# Editing a nanobody against a DUF2794 protein

The target is a DUF2794 domain-containing protein from Alphaproteobacteria.

Target sequence: MARLPPEDAVSQPPRRTIFFDRRELGAILSAYGRGVAQGDWKDYAMDALSDRALFSIYRRASENPLYQIEKRPELANRQGAWAILSAQGMVLRRGRDLATLLRFFDRKRFALIGE

Starting nanobody, numbered sequentially along the chain: EVQLVESGGGVVQPGGSLRLSCAASGFYFEIYRMYWYRQAAGIERELIASIALGSSPEYVKSVKGRFTISRDNSENTMYLQMNSLRAEDTGLYYCAKGKRAGSLDPFGPPEDMDYWGQGTLVTVSS

Modelled complex:
């Protein structure tokens, strides 16, 4: 049994958990599927945290992620809620629009294939 | 409320086939790795196969080539096609939902499952 939902588990006030909504997941999974089809990506994981949601992309499950797609709503009115992180956790791209951000993976895949 | 309901079990002769279904409700079925386990009398539940969106199905060696796991996300249903059945395949077959969303842990142990069905019985006998 997890902590709070479906029921009471903690004595502290409930914390909001940041997650991807259905439309966001659809866009992310579509981009992920293109990377799988090209043989570059094998697995993914999702984590919902108090301040952000993470979609982690793996070549091998036993290693660090190749990339993470991060949603941080607190940054929506600053640099943007969406980011792509490297294996070392460095921000490779940040933006306000998820669809535009995800094209980072399209350019990278095309560059590898086109060379 | 999460529910998992298995069906399709029965009695079959060695070499025969059965198709199991697991009807799921109460959660976003499509983003979770789903598992088939079985339990023969007197032993622990053992993993058979698992499947997640965006990755290839995974099987334990004893069933690979004979069993095929699949899912229909529009119907929230997972399937297990069992061919070339053997006496050793006799047992209670459970579907299970992994705790973590994603495609990791293709061979996750029972401790990593948060919901189980009631099971459907498969008997392979002459």
């Amino acid at each position: 049994m997890a902590r709070l939902p479906p029921e009471d588990a903690v004595s502290q006030p409930p914390r909001r958990t940041i997650f991807f909504d259905r439309r966001e997941l659809g866009a992310i999974l579509s981009a992920y599927g293109r990377g799988v089809a090209q043989g570059d990506w094998k697995d993914y994981a999702m984590d919902a945290l108090s301040d952000r949601a993470l979609f982690s992309i793996y070549r091998r499950a036993s290693e660090n992620p190749l990339y993470q797609i991060e949603k941080r709503p607190e940054l929506a009115n600053r640099q943007g809620a969406w980011a792509i992180l490297s294996a070392q956790g460095m921000v490779l791209r940040r933006g306000r629009d998820l669809a535009t951000l995800l094209r980072f993976f399209d350019r990278k895949r095309f560059a590898l294939i086109g060379e | 409320e999460v529910q998992l309901v298995e069906s399709g079990g029965g009695v079959v002769q060695p070499g025969g086939s059965l198709r199991l279904s697991c009807a799921a409700s109460g959660f976003y079925f499509e983003i979770y790795r789903m598992y088939w386990y079985r339990q023969a009398a007197g032993i622990e539940r053992e993993l058979i196969a698992s499947i997640a969106l965006g990755s290839s199905p995974e099987y334990v060696k004893s069933v690979k080539g004979r069993f095929t796991i699949s899912r229909d996300n529009s119907e929230n249903t997972m399937y297990l096609q069992m061919n070339s059945l053997r006496a050793e395949d006799t047992g209670l077959y459970y579907c299970a939902k992994g705790k973590r969303a994603g495609s990791l842990d293709p061979f996750g142990p029972p401790e990593d499952m948060d919901y189980w069905g009631q099971g459907t019985l498969v008997t392979v006998s002459s």

All structures and outcomes here are computed predictions, not measurements, and real binding may differ.

## Gly102 to Ile

Problem: What happens when binder Gly102, in CDR3, becomes Ile?

Solution: The variant scores far below the starting design. Glycine lies lightly against target strand residues Tyr44, Ala45 and Met46, whereas isoleucine yields no reliable complex. There is probably too little room for a branched side chain.

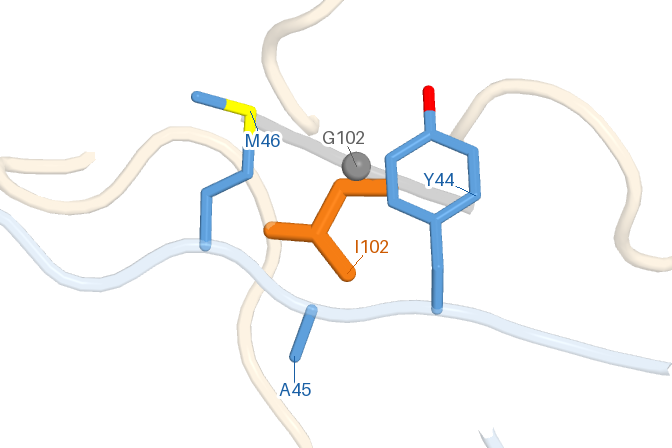
Gly102 to Ile, with the old residue gray, the new one orange and target Tyr44, Ala45 and Met46 blue. Dashes in these pictures mark polar contacts in a single prediction; some don't hold up in repeat predictions, and the text doesn't count them.

## Leu53 to Ala, Gly54 to Lys, Arg100 to Tyr

Problem: How do these edits across CDR2 and CDR3 fare together?

Solution: They are predicted to be strongly deleterious. Originally, the Leu53 backbone hydrogen-bonds to target Tyr44, Gly54 grazes target Val36 and Lys42, and Arg100 forms a salt bridge with target Asp47. Tyrosine cannot supply that charge, but the variant's placement is uncertain and no single edit can be blamed.

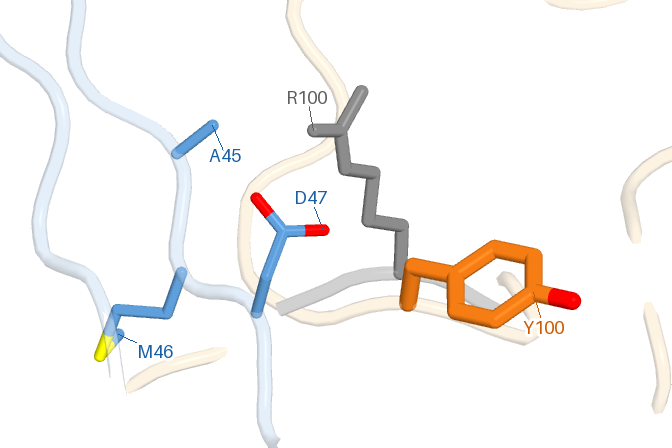
Arg100 to Tyr, overlaid on the earlier pose, near target Ala45, Met46 and Asp47.

## Ser55 to Tyr

Problem: Does an aromatic ring suit binder position 55 in CDR2?

Solution: This variant scores below the starting design. Serine only brushes target Asp43, and tyrosine leaves the binding arrangement unresolved. So slight a contact does not explain the drop.

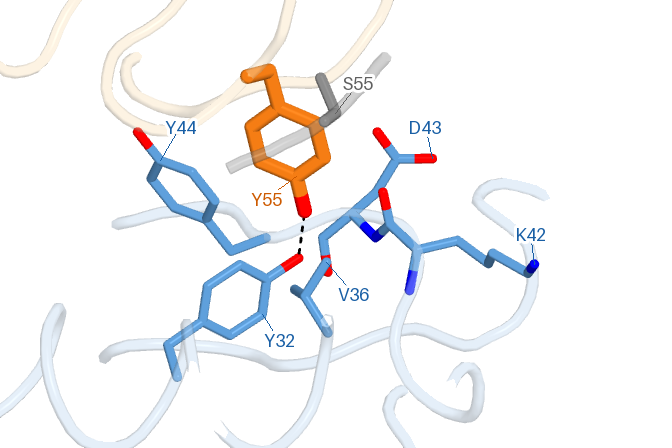
Ser55 to Tyr, with target Tyr32, Val36, Lys42 and Asp43.

## Ser103 to Phe

Problem: What follows from replacing this CDR3 serine with phenylalanine?

Solution: The result scores far below the starting design. Ser103 hydrogen-bonds to target Asp43 and, through both side chain and backbone, to the backbone of target Tyr44. Phenylalanine lacks the hydroxyl and adds bulk, which may be why no dependable pose emerges.

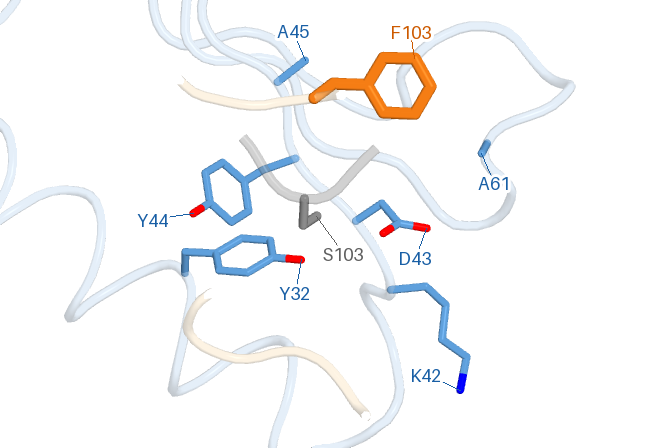
Ser103 to Phe, overlaid on the earlier pose, beside target Asp43 and Tyr44.

## Ile31 to Tyr

Problem: How does tyrosine compare with isoleucine at this CDR1 position?

Solution: The edit is predicted to be beneficial and is carried forward. Ile31 rests on target Met46, while the longer tyrosine also reaches target Phe19, Phe20 and Leu25 and hydrogen-bonds to the Phe20 backbone. Covering this hydrophobic patch apparently outweighs the losses as the binder shifts: Arg100 gives up its salt bridge, and Leu104 leaves target Ala45 and Tyr58.

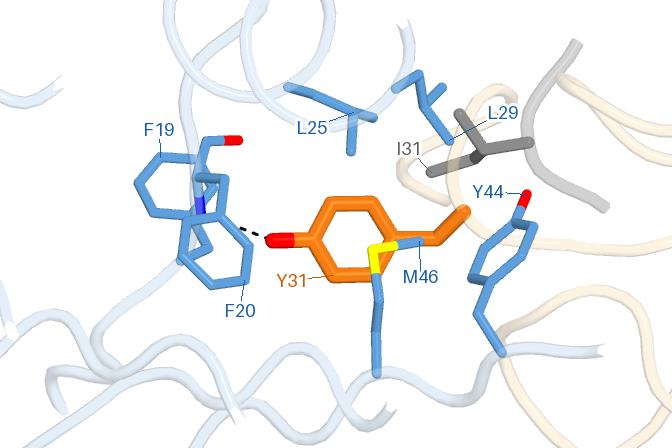
Ile31 to Tyr among target Phe19, Phe20, Leu25 and Met46.

## Tyr31 to Ile, Gly54 to Phe, Asp112 to Ala

Problem: What if position 31 reverts while CDR2 gains a ring and CDR3 drops a charge?

Solution: The combination scores above the Tyr31 variant and becomes the best design so far. Ile31 retains only target Met46. Where Gly54 skimmed target Tyr32, Phe54 covers target Leu29, Tyr32, Gly33 and Val36, a helical surface suited to a nonpolar ring.

The binder moves, restoring the Arg100 salt bridge, breaking one between binder Glu30 and target Arg22, and taking binder Tyr28 from target Phe19 to Leu25. Position 112 has no lasting contact either way, so Phe54 is the likeliest contributor, though it is not tested alone.

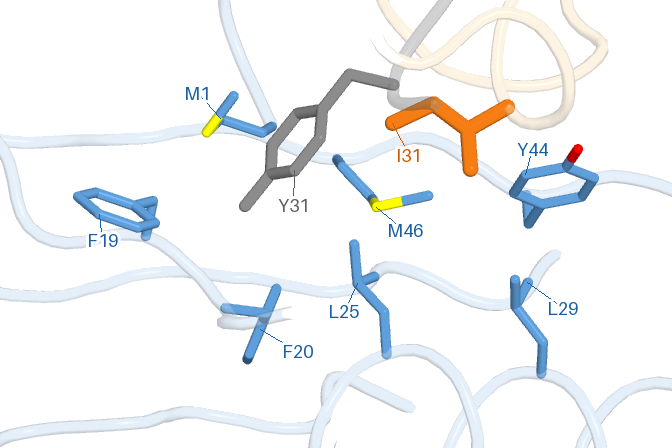
Tyr31 to Ile, with target Phe19, Phe20, Leu25 and Met46.

## Gly102 to Trp

Problem: How does tryptophan fare at binder position 102?

Solution: It is predicted to be strongly deleterious. Glycine just meets target Tyr44 and Ala45, and with tryptophan the binder cannot be placed reliably. As with isoleucine, crowding against the strand is a plausible cause.

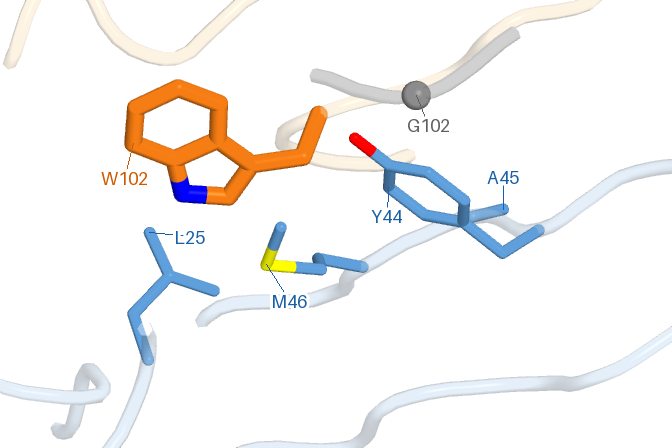
Gly102 to Trp near target Leu25, Tyr44, Ala45 and Met46.

## Ser103 to Ala

Problem: What does removing only the hydroxyl of binder Ser103 do?

Solution: The variant scores far below the best design so far. In a shifted pose, alanine keeps the packing and backbone pairing with target Tyr44 but loses the side-chain hydrogen bonds to target Asp43 and the Tyr44 backbone. This suggests that the hydroxyl matters and small size is not enough.

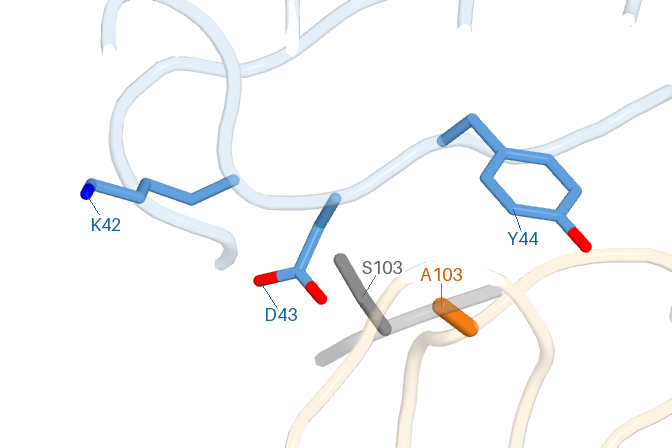
Ser103 to Ala beside target Lys42, Asp43 and Tyr44.

## Tyr32 to Phe, Leu53 to Asp, Ser103 to Asp

Problem: What comes of these edits, one in each binder CDR?

Solution: Together they are predicted to be highly deleterious, and the complex is poorly defined. Beforehand, binder Tyr32 has no stable contact, Leu53 leans on target Leu29, and Ser103 bonds to target Asp43. Aspartates would put negative charge beside a hydrophobic residue and an acidic one, and either mismatch could contribute.

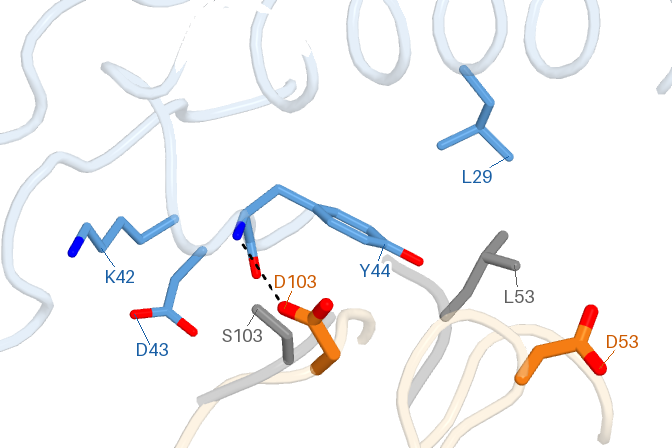
Ser103 to Asp and Leu53 to Asp, with target Leu29, Asp43 and Tyr44.

## Phe54 to Gly, Arg100 to Leu, Ser103 to Ala

Problem: How does restoring glycine in CDR2 combine with two nonpolar replacements in CDR3?

Solution: This scores far below the best design so far. The edits remove the ring on the target helix, the charge paired with target Asp47 and the hydroxyl bonded to target Asp43, leaving no trustworthy pose. Ser103 to Ala is already damaging alone, so the others' share is unclear.

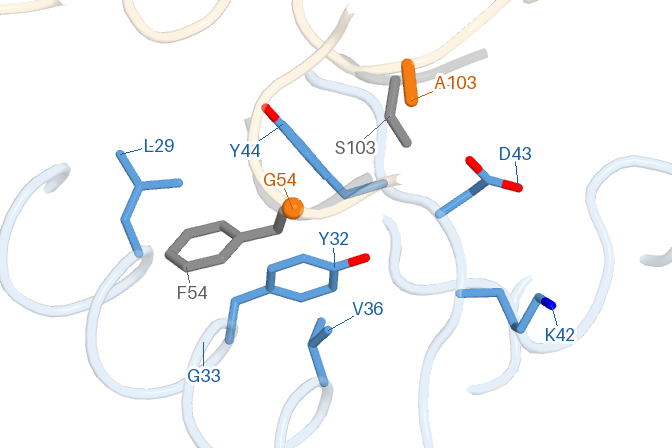
Phe54 to Gly and Ser103 to Ala, overlaid on the earlier pose, with target Tyr32, Val36, Asp43 and Tyr44.

## Tyr32 to Thr, Leu53 to Val, Leu104 to His

Problem: What is the effect of smaller residues in CDR1 and CDR2 plus histidine in CDR3?

Solution: The predicted effect is strongly deleterious. Leu104 nestles against target Asp43, Ala45, Tyr58 and Ala61, whereas histidine keeps only Asp43, adding hydrogen bonds to it. Val53 loses target Leu29, and binder position 32 still makes no lasting contact.

As the binder shifts, its Tyr28 and Ile31 gain contacts, but Phe54 loses part of the helix and Arg100 its salt bridge. The new bonds seem not to repay these losses, though the edits cannot be separated.

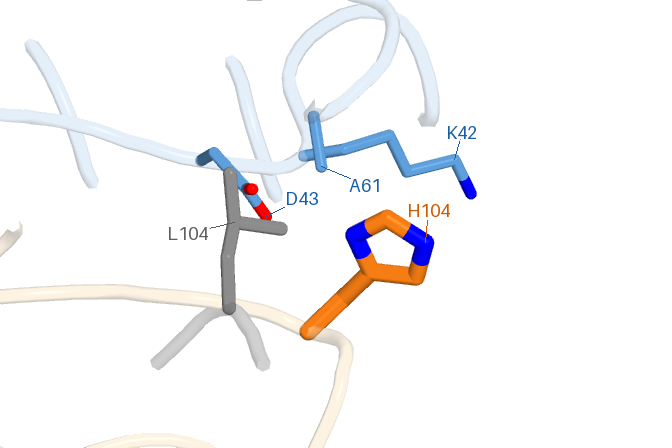
Leu104 to His, with the old binder overlaid on the new pose, near target Lys42, Asp43 and Ala61.

## Leu53 to Ile, Gly108 to Ala

Problem: How do these conservative edits in CDR2 and CDR3 fare?

Solution: The pair scores above the best design so far, and both are kept. Ile53 holds on to target Leu29 and adds target Tyr44, while position 108 has no persistent contact before or after. In the adjusted pose, the binder's Ile31 backbone hydrogen-bonds to Tyr44 and its Phe54 leaves Leu29. Isoleucine's branching may fit better, but Ala108 could also help by stiffening the loop.

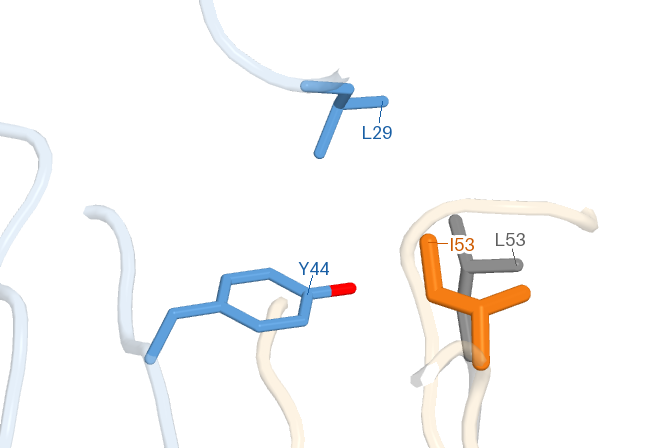
Leu53 to Ile, with target Leu29 and Tyr44.

## Gly102 to Leu, Ser103 to Tyr

Problem: What happens when these CDR3 neighbors both grow?

Solution: The variant scores far below the best design so far. Gly102 sits by target Tyr44 and Ala45, and Ser103 bonds to the same strand. Their replacements give no convincing complex, consistent with earlier bulky edits at each position.

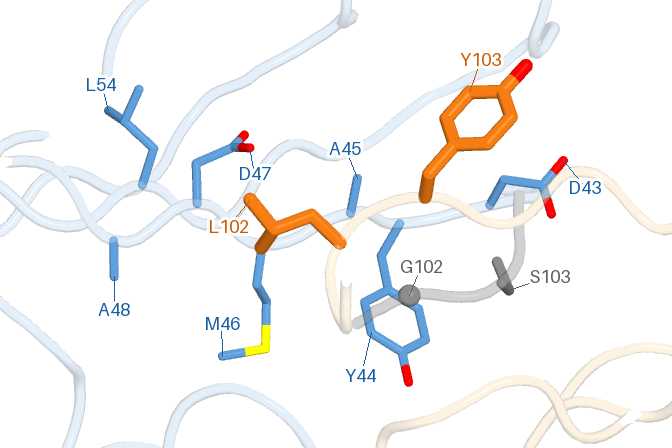
Gly102 to Leu and Ser103 to Tyr, overlaid on the earlier pose, along target Asp43 through Ala48.

## Glu58 to Lys

Problem: Does reversing the charge at binder position 58 in CDR2 matter?

Solution: The edit is predicted to be neutral and is not kept. Neither side chain consistently touches the target, which probably explains the indifference.

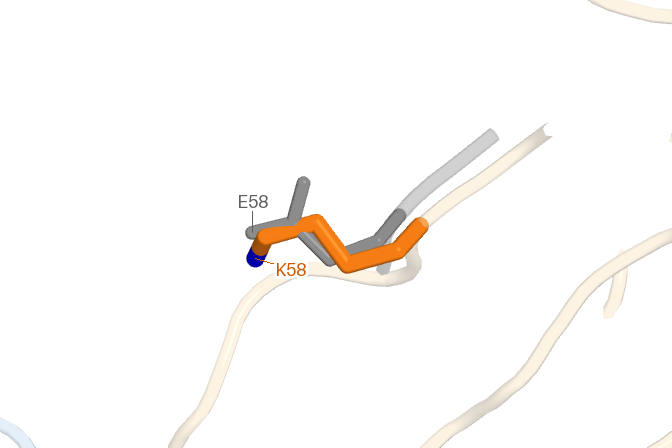
Glu58 to Lys, with no target residue close enough to draw.

## Arg100 to Trp, Ala101 to Pro

Problem: How do two cyclic residues fare in this stretch of CDR3?

Solution: They are predicted to be strongly deleterious. Position 100 trades target Ala45 and the Asp47 salt bridge for packing on target Arg3 and Leu4. Pro101 touches target Pro6 and Met46 but loses alanine's backbone hydrogen bond to Met46, plausibly because proline has no amide hydrogen. The pose changes, and binder Ile53 leaves target Leu29. Either edit could be responsible.

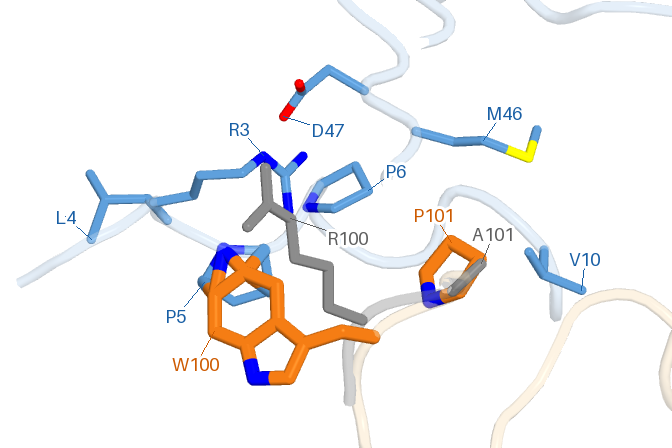
Arg100 to Trp and Ala101 to Pro, with target Arg3, Leu4, Pro6, Met46 and Asp47.

## What the predictions favor

The best design overall carries Leu53 to Ile, Gly54 to Phe, Gly108 to Ala and Asp112 to Ala. It scores far above the start, with a confidently predicted interface.

Final sequence: EVQLVESGGGVVQPGGSLRLSCAASGFYFEIYRMYWYRQAAGIERELIASIAIFSSPEYVKSVKGRFTISRDNSENTMYLQMNSLRAEDTGLYYCAKGKRAGSLDPFAPPEAMDYWGQGTLVTVSS

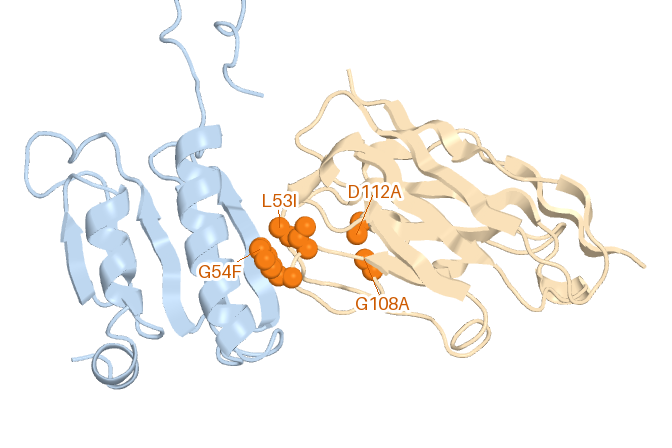
The final complex, with the target pale blue, the binder pale orange and side chains that differ from the start as orange spheres.

The predictions favor a CDR3 that pairs closely with the target strand from Asp43 to Asp47. On the binder, this means positively charged Arg100, a backbone free to hydrogen-bond at Ala101, glycine at 102, a small hydroxyl side chain at Ser103 and nonpolar Leu104.

They also favor hydrophobic packing alongside: binder Ile31 on target Met46, Ile53 on target Leu29 and Tyr44, Phe54 on target Tyr32, Gly33 and Val36, and Tyr28 on target Arg22 and Leu25. Tyrosine at 31 also helps in the starting design.

They disfavor bulk at binder positions 102 and 103, loss of the Ser103 hydroxyl and tyrosine at 55. Judging from combined edits only, they also argue against replacing Arg100 or introducing aspartate at 53, proline at 101 or histidine at 104.